Side-chain swaps in a nanobody against acylphosphatase

The target is an acylphosphatase from Bacillaceae: MAKLHAHMIISGRVQGVGFRFTTLQLADKYGITGWVRNLPDSTVEIEAEGKAEQLYQFIDQIKAGPSRVAKVRNVELSISDQLINYRTFNLKH

The binder starts as this nanobody, numbered sequentially along its chain: QVQLVESGGGLVQPGGSLRLSCAASGFTLTSYYMYWVRQAPGKGPEWLSHMYGEDGSTKYTDSVKGRFTISRDNAKNTLYLQMNSLKPDDTAVYYCVAESERENGLEYWGQGTQVTVSS

Here is the predicted structure of the unmutated complex.
């Protein structure tokens, strides 16, 4: 039951298109904790922790564009076994 | 001058129903992602449902699916949340939220309306 930590910077058509809110729903579905936020450079930043299999499924869904109008061009992904131990998944500002 | 004003909250017994309204001004509902979000005491915000586009595409979080229904009246520029089979865990302040693509996802929030489910 190994948990992993993922950090992602997502670029594309990802702000103002329901991306962050659909990410919250995906995190709940896969038991992921962490947060999501918009950055001033028009990217989205995610920190996500969960069991390895569920975390990779979450990441795959993010890469595919979690909302109907979102278009993901690139994901800068970092995976680590060093956990922050987030308890919930929230919008961050 | 975007404004969102929620109403329809109140005290209700478990199993009861409420309908929340969100009157929007300064923009057209169909052009924004519109959301219902609730915040219970001591908890973070929970994003319950959204509606987008001319066709009114909708999604719900699992905790309210089948019990809550998001809808709108485009002529009145008003968003609704019909809440049925209410439980004490539904007690929260409920917010209407609009998300702007043109402003890099800037969120407009109403002041919220209190829903209390208690016997």
């Amino acid at each position: 039951m190994a948990k992993l930590h993922a950090h992602m910077i997502i670029s594309g058509r990802v702000q103002g298109v329901g991306f962050r809110f659909t990410t919250l729903q995906l995190a709940d579905k896969y038991g992921i904790t962490g947060w999501v936020r918009n950055l001033p450079d028009s990217t989205v930043e995610i920190e996500a922790e969960g069991k390895a299999e569920q975390l990779y499924q979450f990441i795959d869904q993010i890469k595919a564009g979690p909302s109907r109008v979102a278009k993901v061009r690139n994901v800068e992904l970092s995976i680590s076994d060093q956990l922050i131990n987030y308890r919930t998944f929230n919008l961050k500002h | 001058q975007v404004q969102l004003v929620e109403s329809g909250g109140g005290l209700v017994q478990p199993g009861g129903s409420l309908r929340l309204s969100c009157a929007a001004s300064g923009f057209t509902l169909t052009s924004y992602y519109m959301y219902w979000v609730r915040q219970a005491p001591g908890k973070g915000p929970e994003w319950l449902s959204h509606m987008y586009g001319e066709d009114g595409s909708t999604k719900y979080t699992d905790s309210v699916k089948g019990r809550f229904t998001i809808s709108r009246d485009n002529a009145k520029n008003t968003l609704y949340l019909q809440m049925n089979s209410l439980k004490p865990d539904d007690t929260a302040v409920y917010y209407c939220v609009a998300e702007s693509e043109r402003e890099n996802g800037l969120e407009y929030w109403g002041q919220g309306t209190q829903v209390t489910v208690s016997s």

All structures and changes in binding described here come from prediction, not from experiment.

The first variant is Y35V/G105W. In the starting design, Y35 in CDR1 rests against target F21, and the backbone of G105 in CDR3 hydrogen-bonds to target R20. The pair is computed to be unfavorable, and no reliable binding mode emerges. Valine may fall short of F21, or tryptophan may crowd the loop. The starting sequence remains the working design.

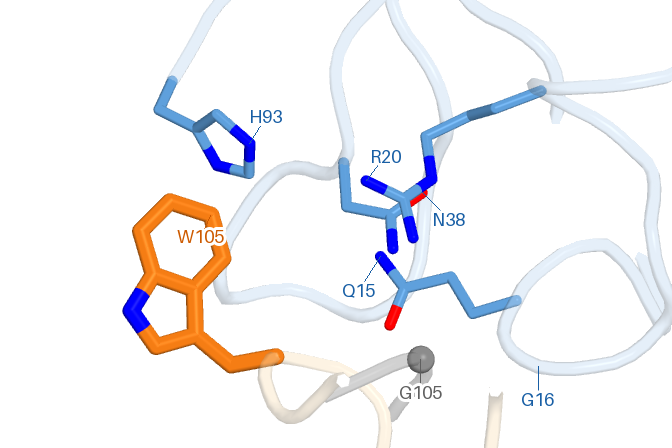
G105W, with the variant laid onto the earlier pose, showing the old side chain in gray, the new in orange, and target Q15, G16, R20, N38 and H93 in blue. Only one of the repeated predictions is pictured each time, with dashes for its possible hydrogen bonds; the description keeps to bonds found in a majority of the models.

Y33T/Y35F changes both CDR1 tyrosines: Y33, which lies over target V17, G18 and V69, and Y35, beside target F21. This variant is predicted to bind more weakly and is dropped. Its placement is uncertain, so the lost ring at 33 cannot be separated from the lost hydroxyl at 35.

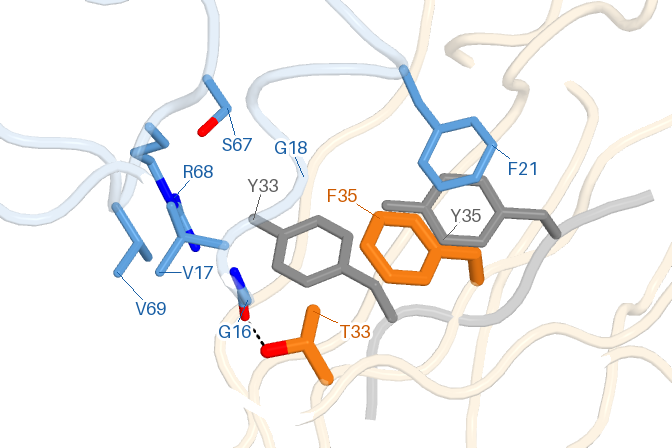
Y33T and Y35F near target V17, G18, F21 and V69.

In CDR2, Y52G/D55F/K59S replaces a tyrosine touching target V69, an aspartate salt-bridged to target R68, and a lysine grazing target T22, Q25 and P66. The combination is computed to be strongly unfavorable, with no dependable pose. Removing both a ring and a charge pair probably leaves CDR2 little to hold on with.

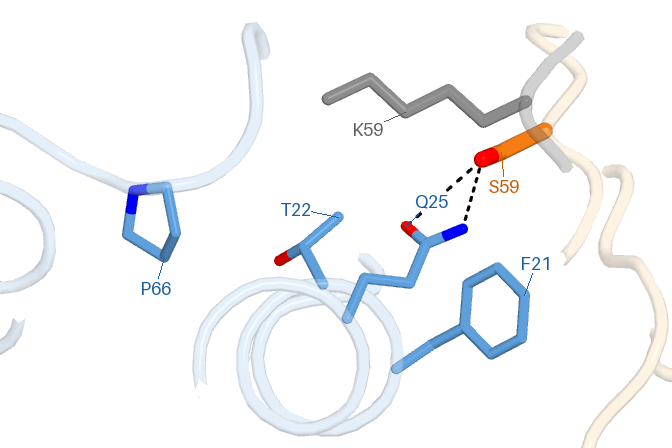
K59S with target F21, T22, Q25 and P66.

Y52D/E101Q/E107F alters the same tyrosine and two CDR3 glutamates. E101 pairs with target R13 and touches G16 and V17, while E107 pairs with target R20 and touches F21. Predicted binding is much weaker, and the complex is unresolved. Neither glutamate's replacement can balance an arginine, and aspartate is a poor partner for the hydrophobic V69, so several causes are plausible.

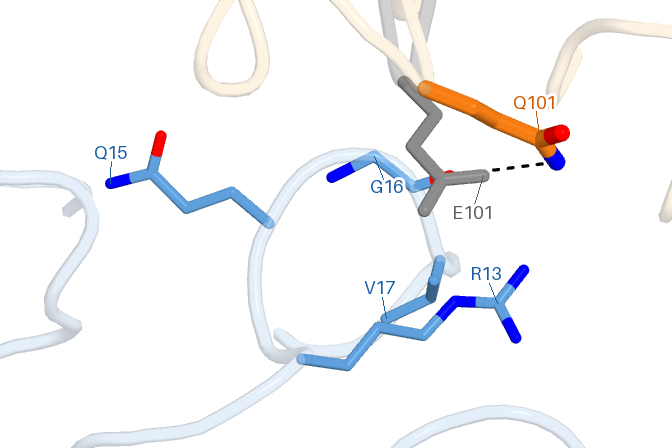
E101Q with target R13, Q15, G16 and V17.

Y33F/E101S/E107D revisits the tyrosine over target V17, G18 and V69 and the glutamates paired with target R13 and R20. It is computed to be about neutral and is not adopted. F33 keeps the tyrosine's contacts and D107 still reaches R20. S101 only brushes target G16, and the backbone hydrogen bonds from binder N104 and G105 disappear. The R13 salt bridge thus seems dispensable, at least in this combination.

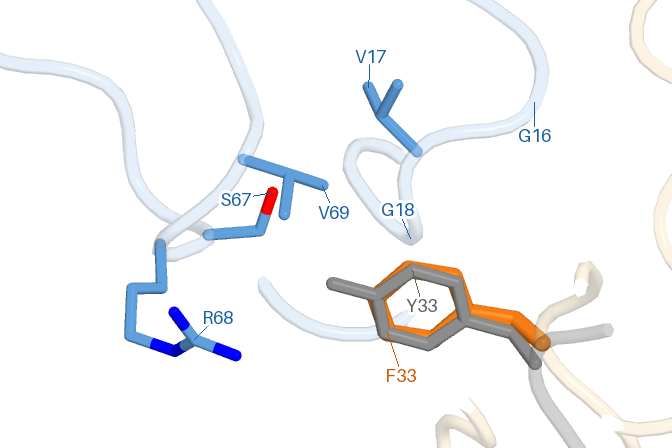
Y33F with target V17, G18, R68 and V69.

Y33R/Y52M exchanges both of the rings that meet target V69 for flexible chains. The variant is predicted to bind far more weakly and cannot be placed with confidence. Arginine would put positive charge on a nonpolar patch near target R68, and methionine may not substitute for a flat ring.

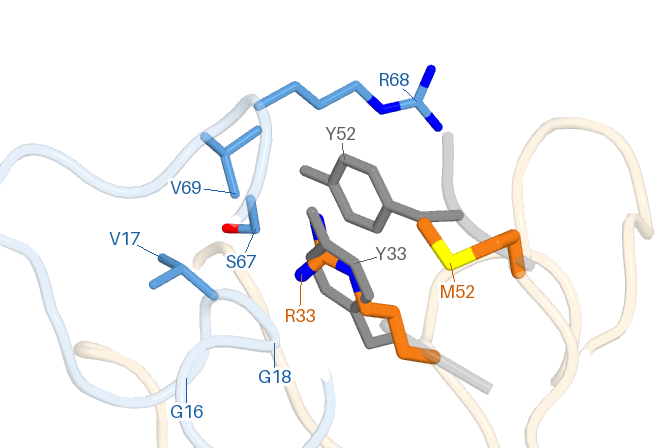
Y33R and Y52M near target V17, G18, R68 and V69.

Within CDR3, E101V/N104D swaps the partner of target R13 and an asparagine whose backbone hydrogen-bonds to target N38. The computed effect is strongly unfavorable, and no clear pose results. Since serine was tolerated at 101, the lost salt bridge is an incomplete explanation. Branched valine or the new charge at 104 may disturb the loop.

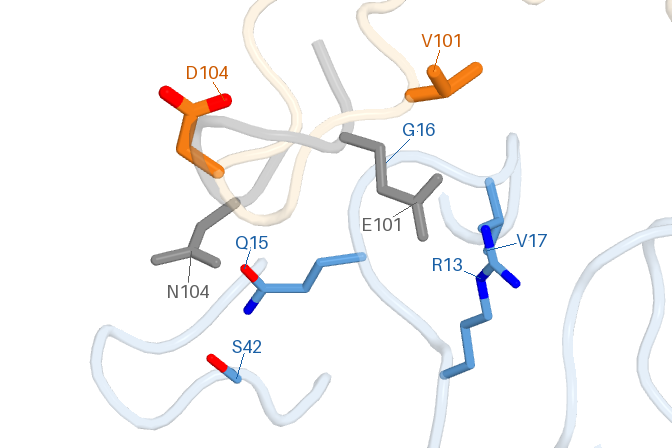
E101V and N104D with target R13, Q15, G16, V17 and S42.

D55N/N104I neutralizes the aspartate paired with target R68 and puts a hydrophobic residue where the binder backbone meets target N38. Binding is predicted to be much weaker, again without a trustworthy complex. Asparagine cannot form the salt bridge, and isoleucine restricts backbone shape, but either swap could be responsible.

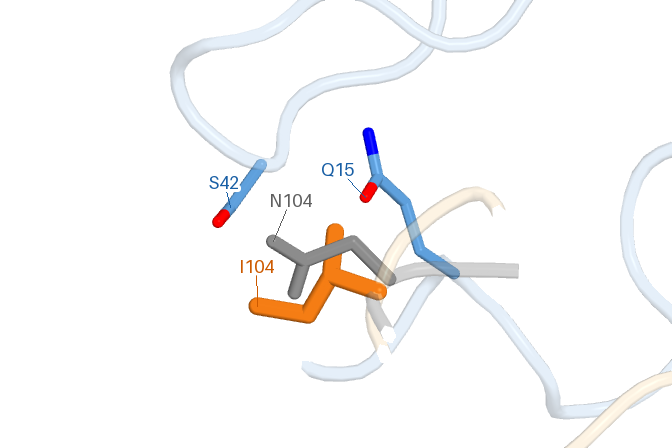
N104I near target Q15 and S42, with the variant laid onto the earlier pose.

G105H is a single swap at the glycine whose backbone bonds to target R20. It is computed to be strongly unfavorable, leaving the pose in doubt. The loop probably needs glycine's small size or its backbone freedom here. The working design is still the starting sequence.

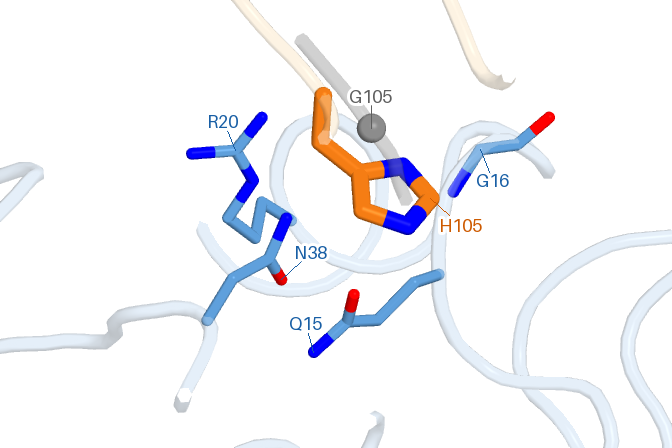
G105H with target Q15, G16, R20 and N38.

Y35H puts a smaller, more polar ring in place of the tyrosine against target F21. This variant is predicted to bind far more tightly and becomes the working design. H35 keeps the F21 contact, while binder E107 loses its own. In the framework, V37 now reaches F21 and P45 meets target L24 and N90. The shorter side chain probably lets the target settle closer to the framework.

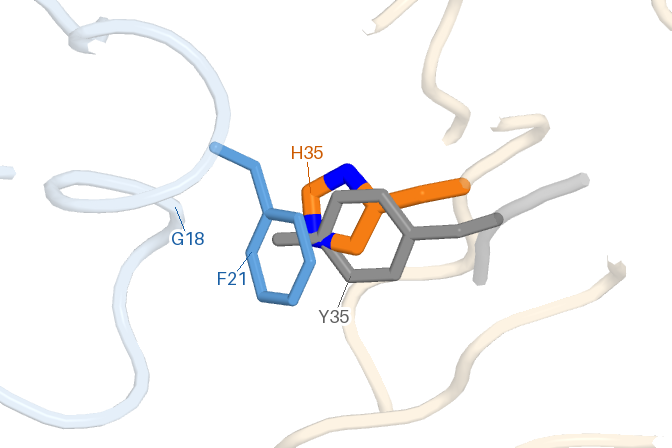
Y35H with target G18 and F21.

S100A removes the hydroxyl from a CDR3 serine that only skims target G16. The swap is computed to be unfavorable and is discarded. Alanine skims G16 too, and binder E99 gains a hydrogen bond to the G16 backbone. However, binder E101 loses its own backbone bond to G16 and its packing against target R13 and V17. Position 100 may therefore matter through how it positions its neighbors.

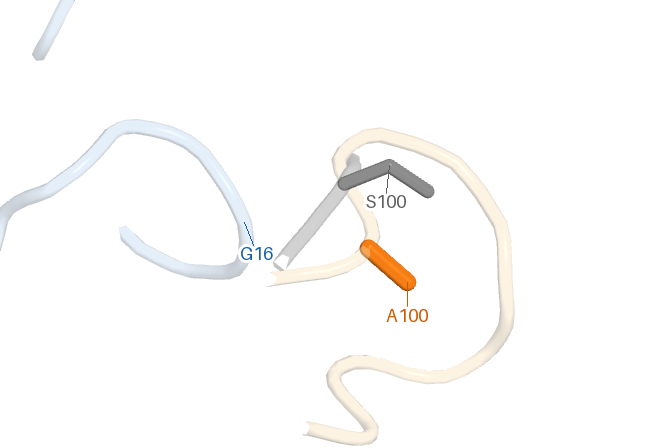
S100A beside target G16.

S57I/S100R/G105D changes that serine again, along with S57 in CDR2, now hydrogen-bonded to target R68, and G105, whose backbone now bonds to target R20 and N38. Weaker binding is predicted, so the working design stands. I57 hardly reaches R68, R100 only brushes G16, and D105 has no lasting contact. Binder Y33 and E99 gain contacts with target G16, but E101 loses its backbone bond there. The lost hydrogen bonds probably outweigh the gains.

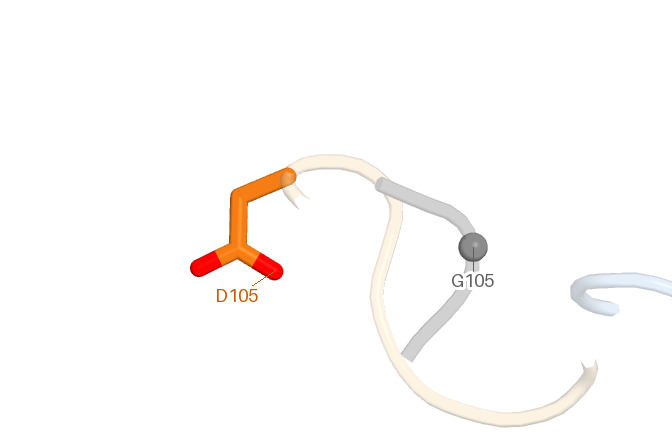
G105D, with the old binder laid onto the new pose and no target residue close enough to draw.

E103S replaces a CDR3 glutamate that makes no consistent contact with the target. Predicted binding is essentially unchanged, and the swap is not kept. Serine also stays clear of the target, and although binder W47 loses its contact with target T22, this seems to cost little.

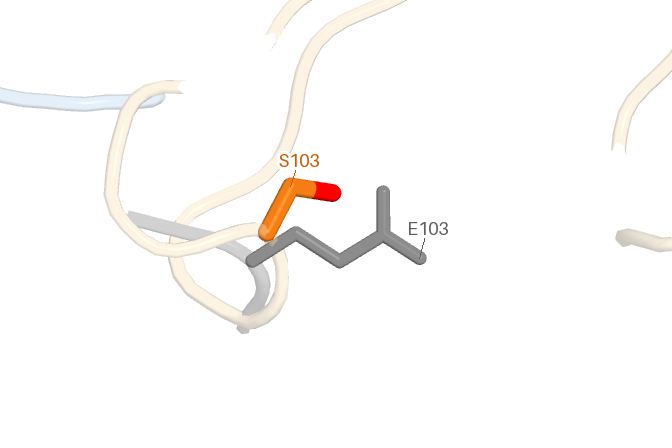
E103S, with no target residue close enough to draw.

Y33H/S57Y takes away a tyrosine that covers target V17, G18 and V69 and hydrogen-bonds to the V17 backbone, and enlarges the serine bonded to target R68. The pair is computed to be favorable and is carried forward. Y57 lies against R68, H33 only lightly touches target G16 and V17, and binder W47 loses target T22. An aromatic ring suits arginine's flat, charged end and may account for the gain, though neither swap is tested alone.

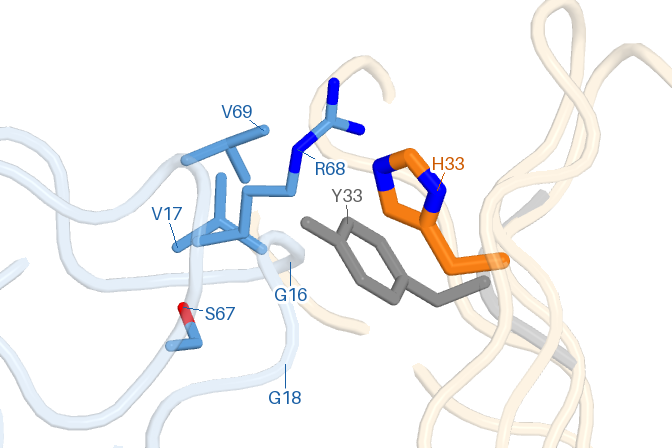
Y33H with target G16, V17, G18 and V69.

E99L/E107D changes both CDR3 partners of target R20. E99 also touches target G16 and F21 and hydrogen-bonds to the G18 backbone. The variant is predicted to bind much more weakly, has no convincing pose, and is set aside. Aspartate at 107 was tolerated earlier, so suspicion falls on leucine, which can make neither of E99's polar interactions.

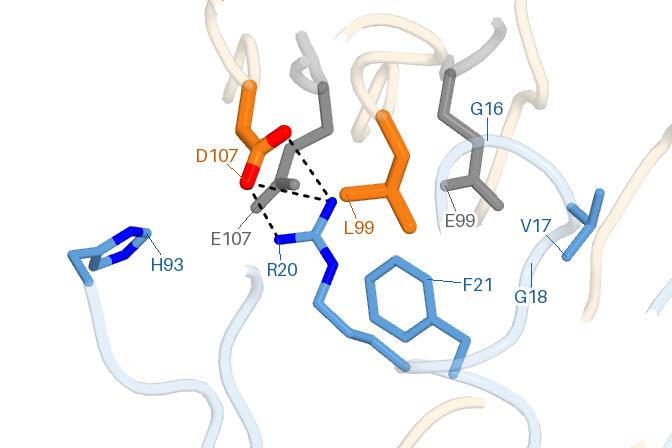
E99L and E107D with target G16, G18, R20 and F21.

T30I/H33L/E103S combines a swap at the CDR1 histidine that grazes target G16 and V17 with swaps at T30 in CDR1 and E103 in CDR3, both out of steady reach of the target. Tighter binding is predicted, and this becomes the working design. L33 sits against V17, I30 and S103 remain out of contact, and binder G105 loses its backbone bond to target R20. Leucine against valine is a good hydrophobic match and the likeliest source of the gain, but it is not isolated here.

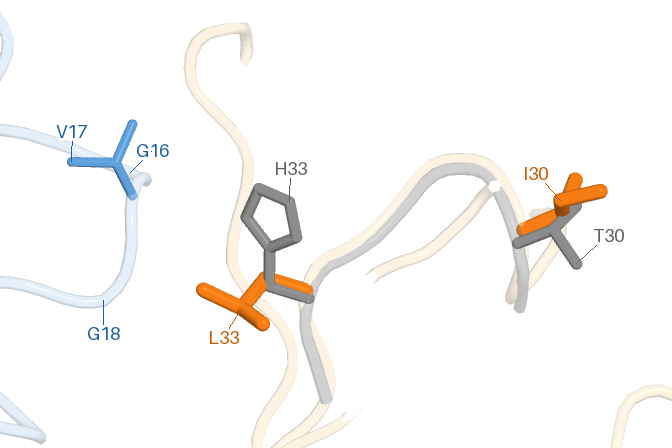
H33L and T30I, with target G16, V17 and G18.

K59R/S100N changes the CDR2 lysine that brushes target Q25 and P66 and the CDR3 serine that skims target G16. The computed effect is negligible, so neither is retained. R59 hydrogen-bonds to Q25 and N100 still skims G16, while binder E101 no longer rests on G16. A small gain and a small loss may cancel.

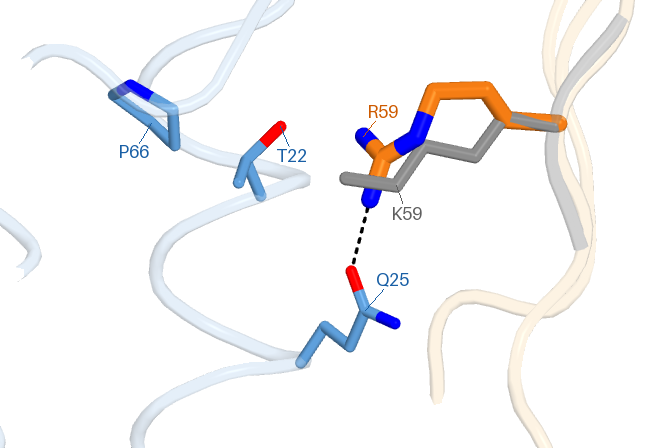
K59R with target T22, Q25 and P66.

Y57E/E99H/S100L replaces the ring against target R68, the glutamate that engages target G16, G18, R20 and F21, and the serine beside G16. It is computed to be strongly unfavorable, with no reliable complex, and is dropped. Glutamate could in principle pair with R68, but the mostly neutral histidine is a poor partner for R20. Loss of E99 is a plausible cause, though the other swaps may contribute.

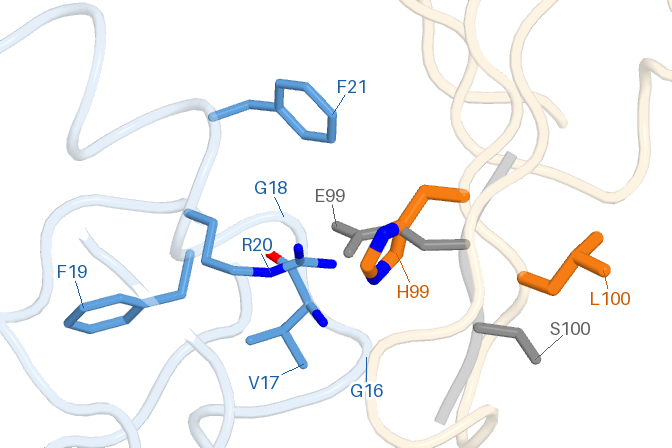
E99H and S100L with target G16, G18, R20 and F21.

The best design overall carries T30I/Y33L/Y35H/S57Y/E103S. It has a confidently modelled interface and is predicted to bind far more tightly than the start: QVQLVESGGGLVQPGGSLRLSCAASGFTLISYLMHWVRQAPGKGPEWLSHMYGEDGYTKYTDSVKGRFTISRDNAKNTLYLQMNSLKPDDTAVYYCVAESERSNGLEYWGQGTQVTVSS

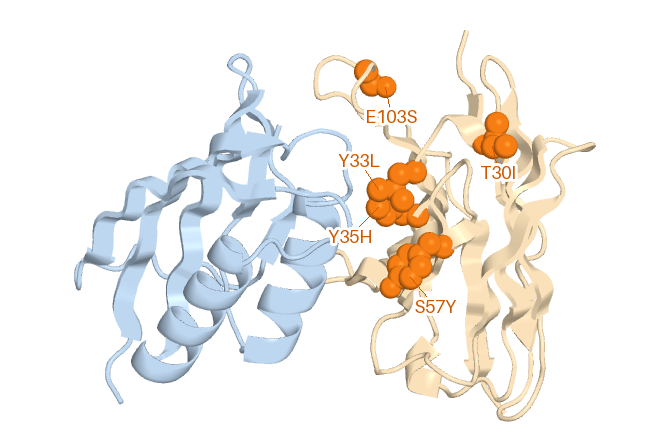
The final complex, with the target in pale blue, the binder in pale orange, and side chains that differ from the start as orange spheres.

The predictions favor a binder that surrounds target F21, using H35, V37, W47, V97 and W109, with framework P45 and W47 extending onto target L24. The compact histidine ring at 35 is the only gain traced to a single swap. Next to this patch, the favored design places a hydrophobic leucine at 33 against target V17, and tyrosines at 52 and 57 against target R68, with Y52 also covering V69.

Around the target's arginines, the predictions favor acidic binder residues: E99 and either acid at 107 for R20, and D55 for R68. The pairing of E101 with target R13 appears more negotiable, and binder position 103 tolerates either glutamate or serine.

They argue against replacing binder G105 with a larger residue or S100 with alanine. Every variant that replaces Y52, D55, E99 or N104 is also predicted to bind much more weakly, although always alongside other swaps, so these residues are best kept without being individually proven essential.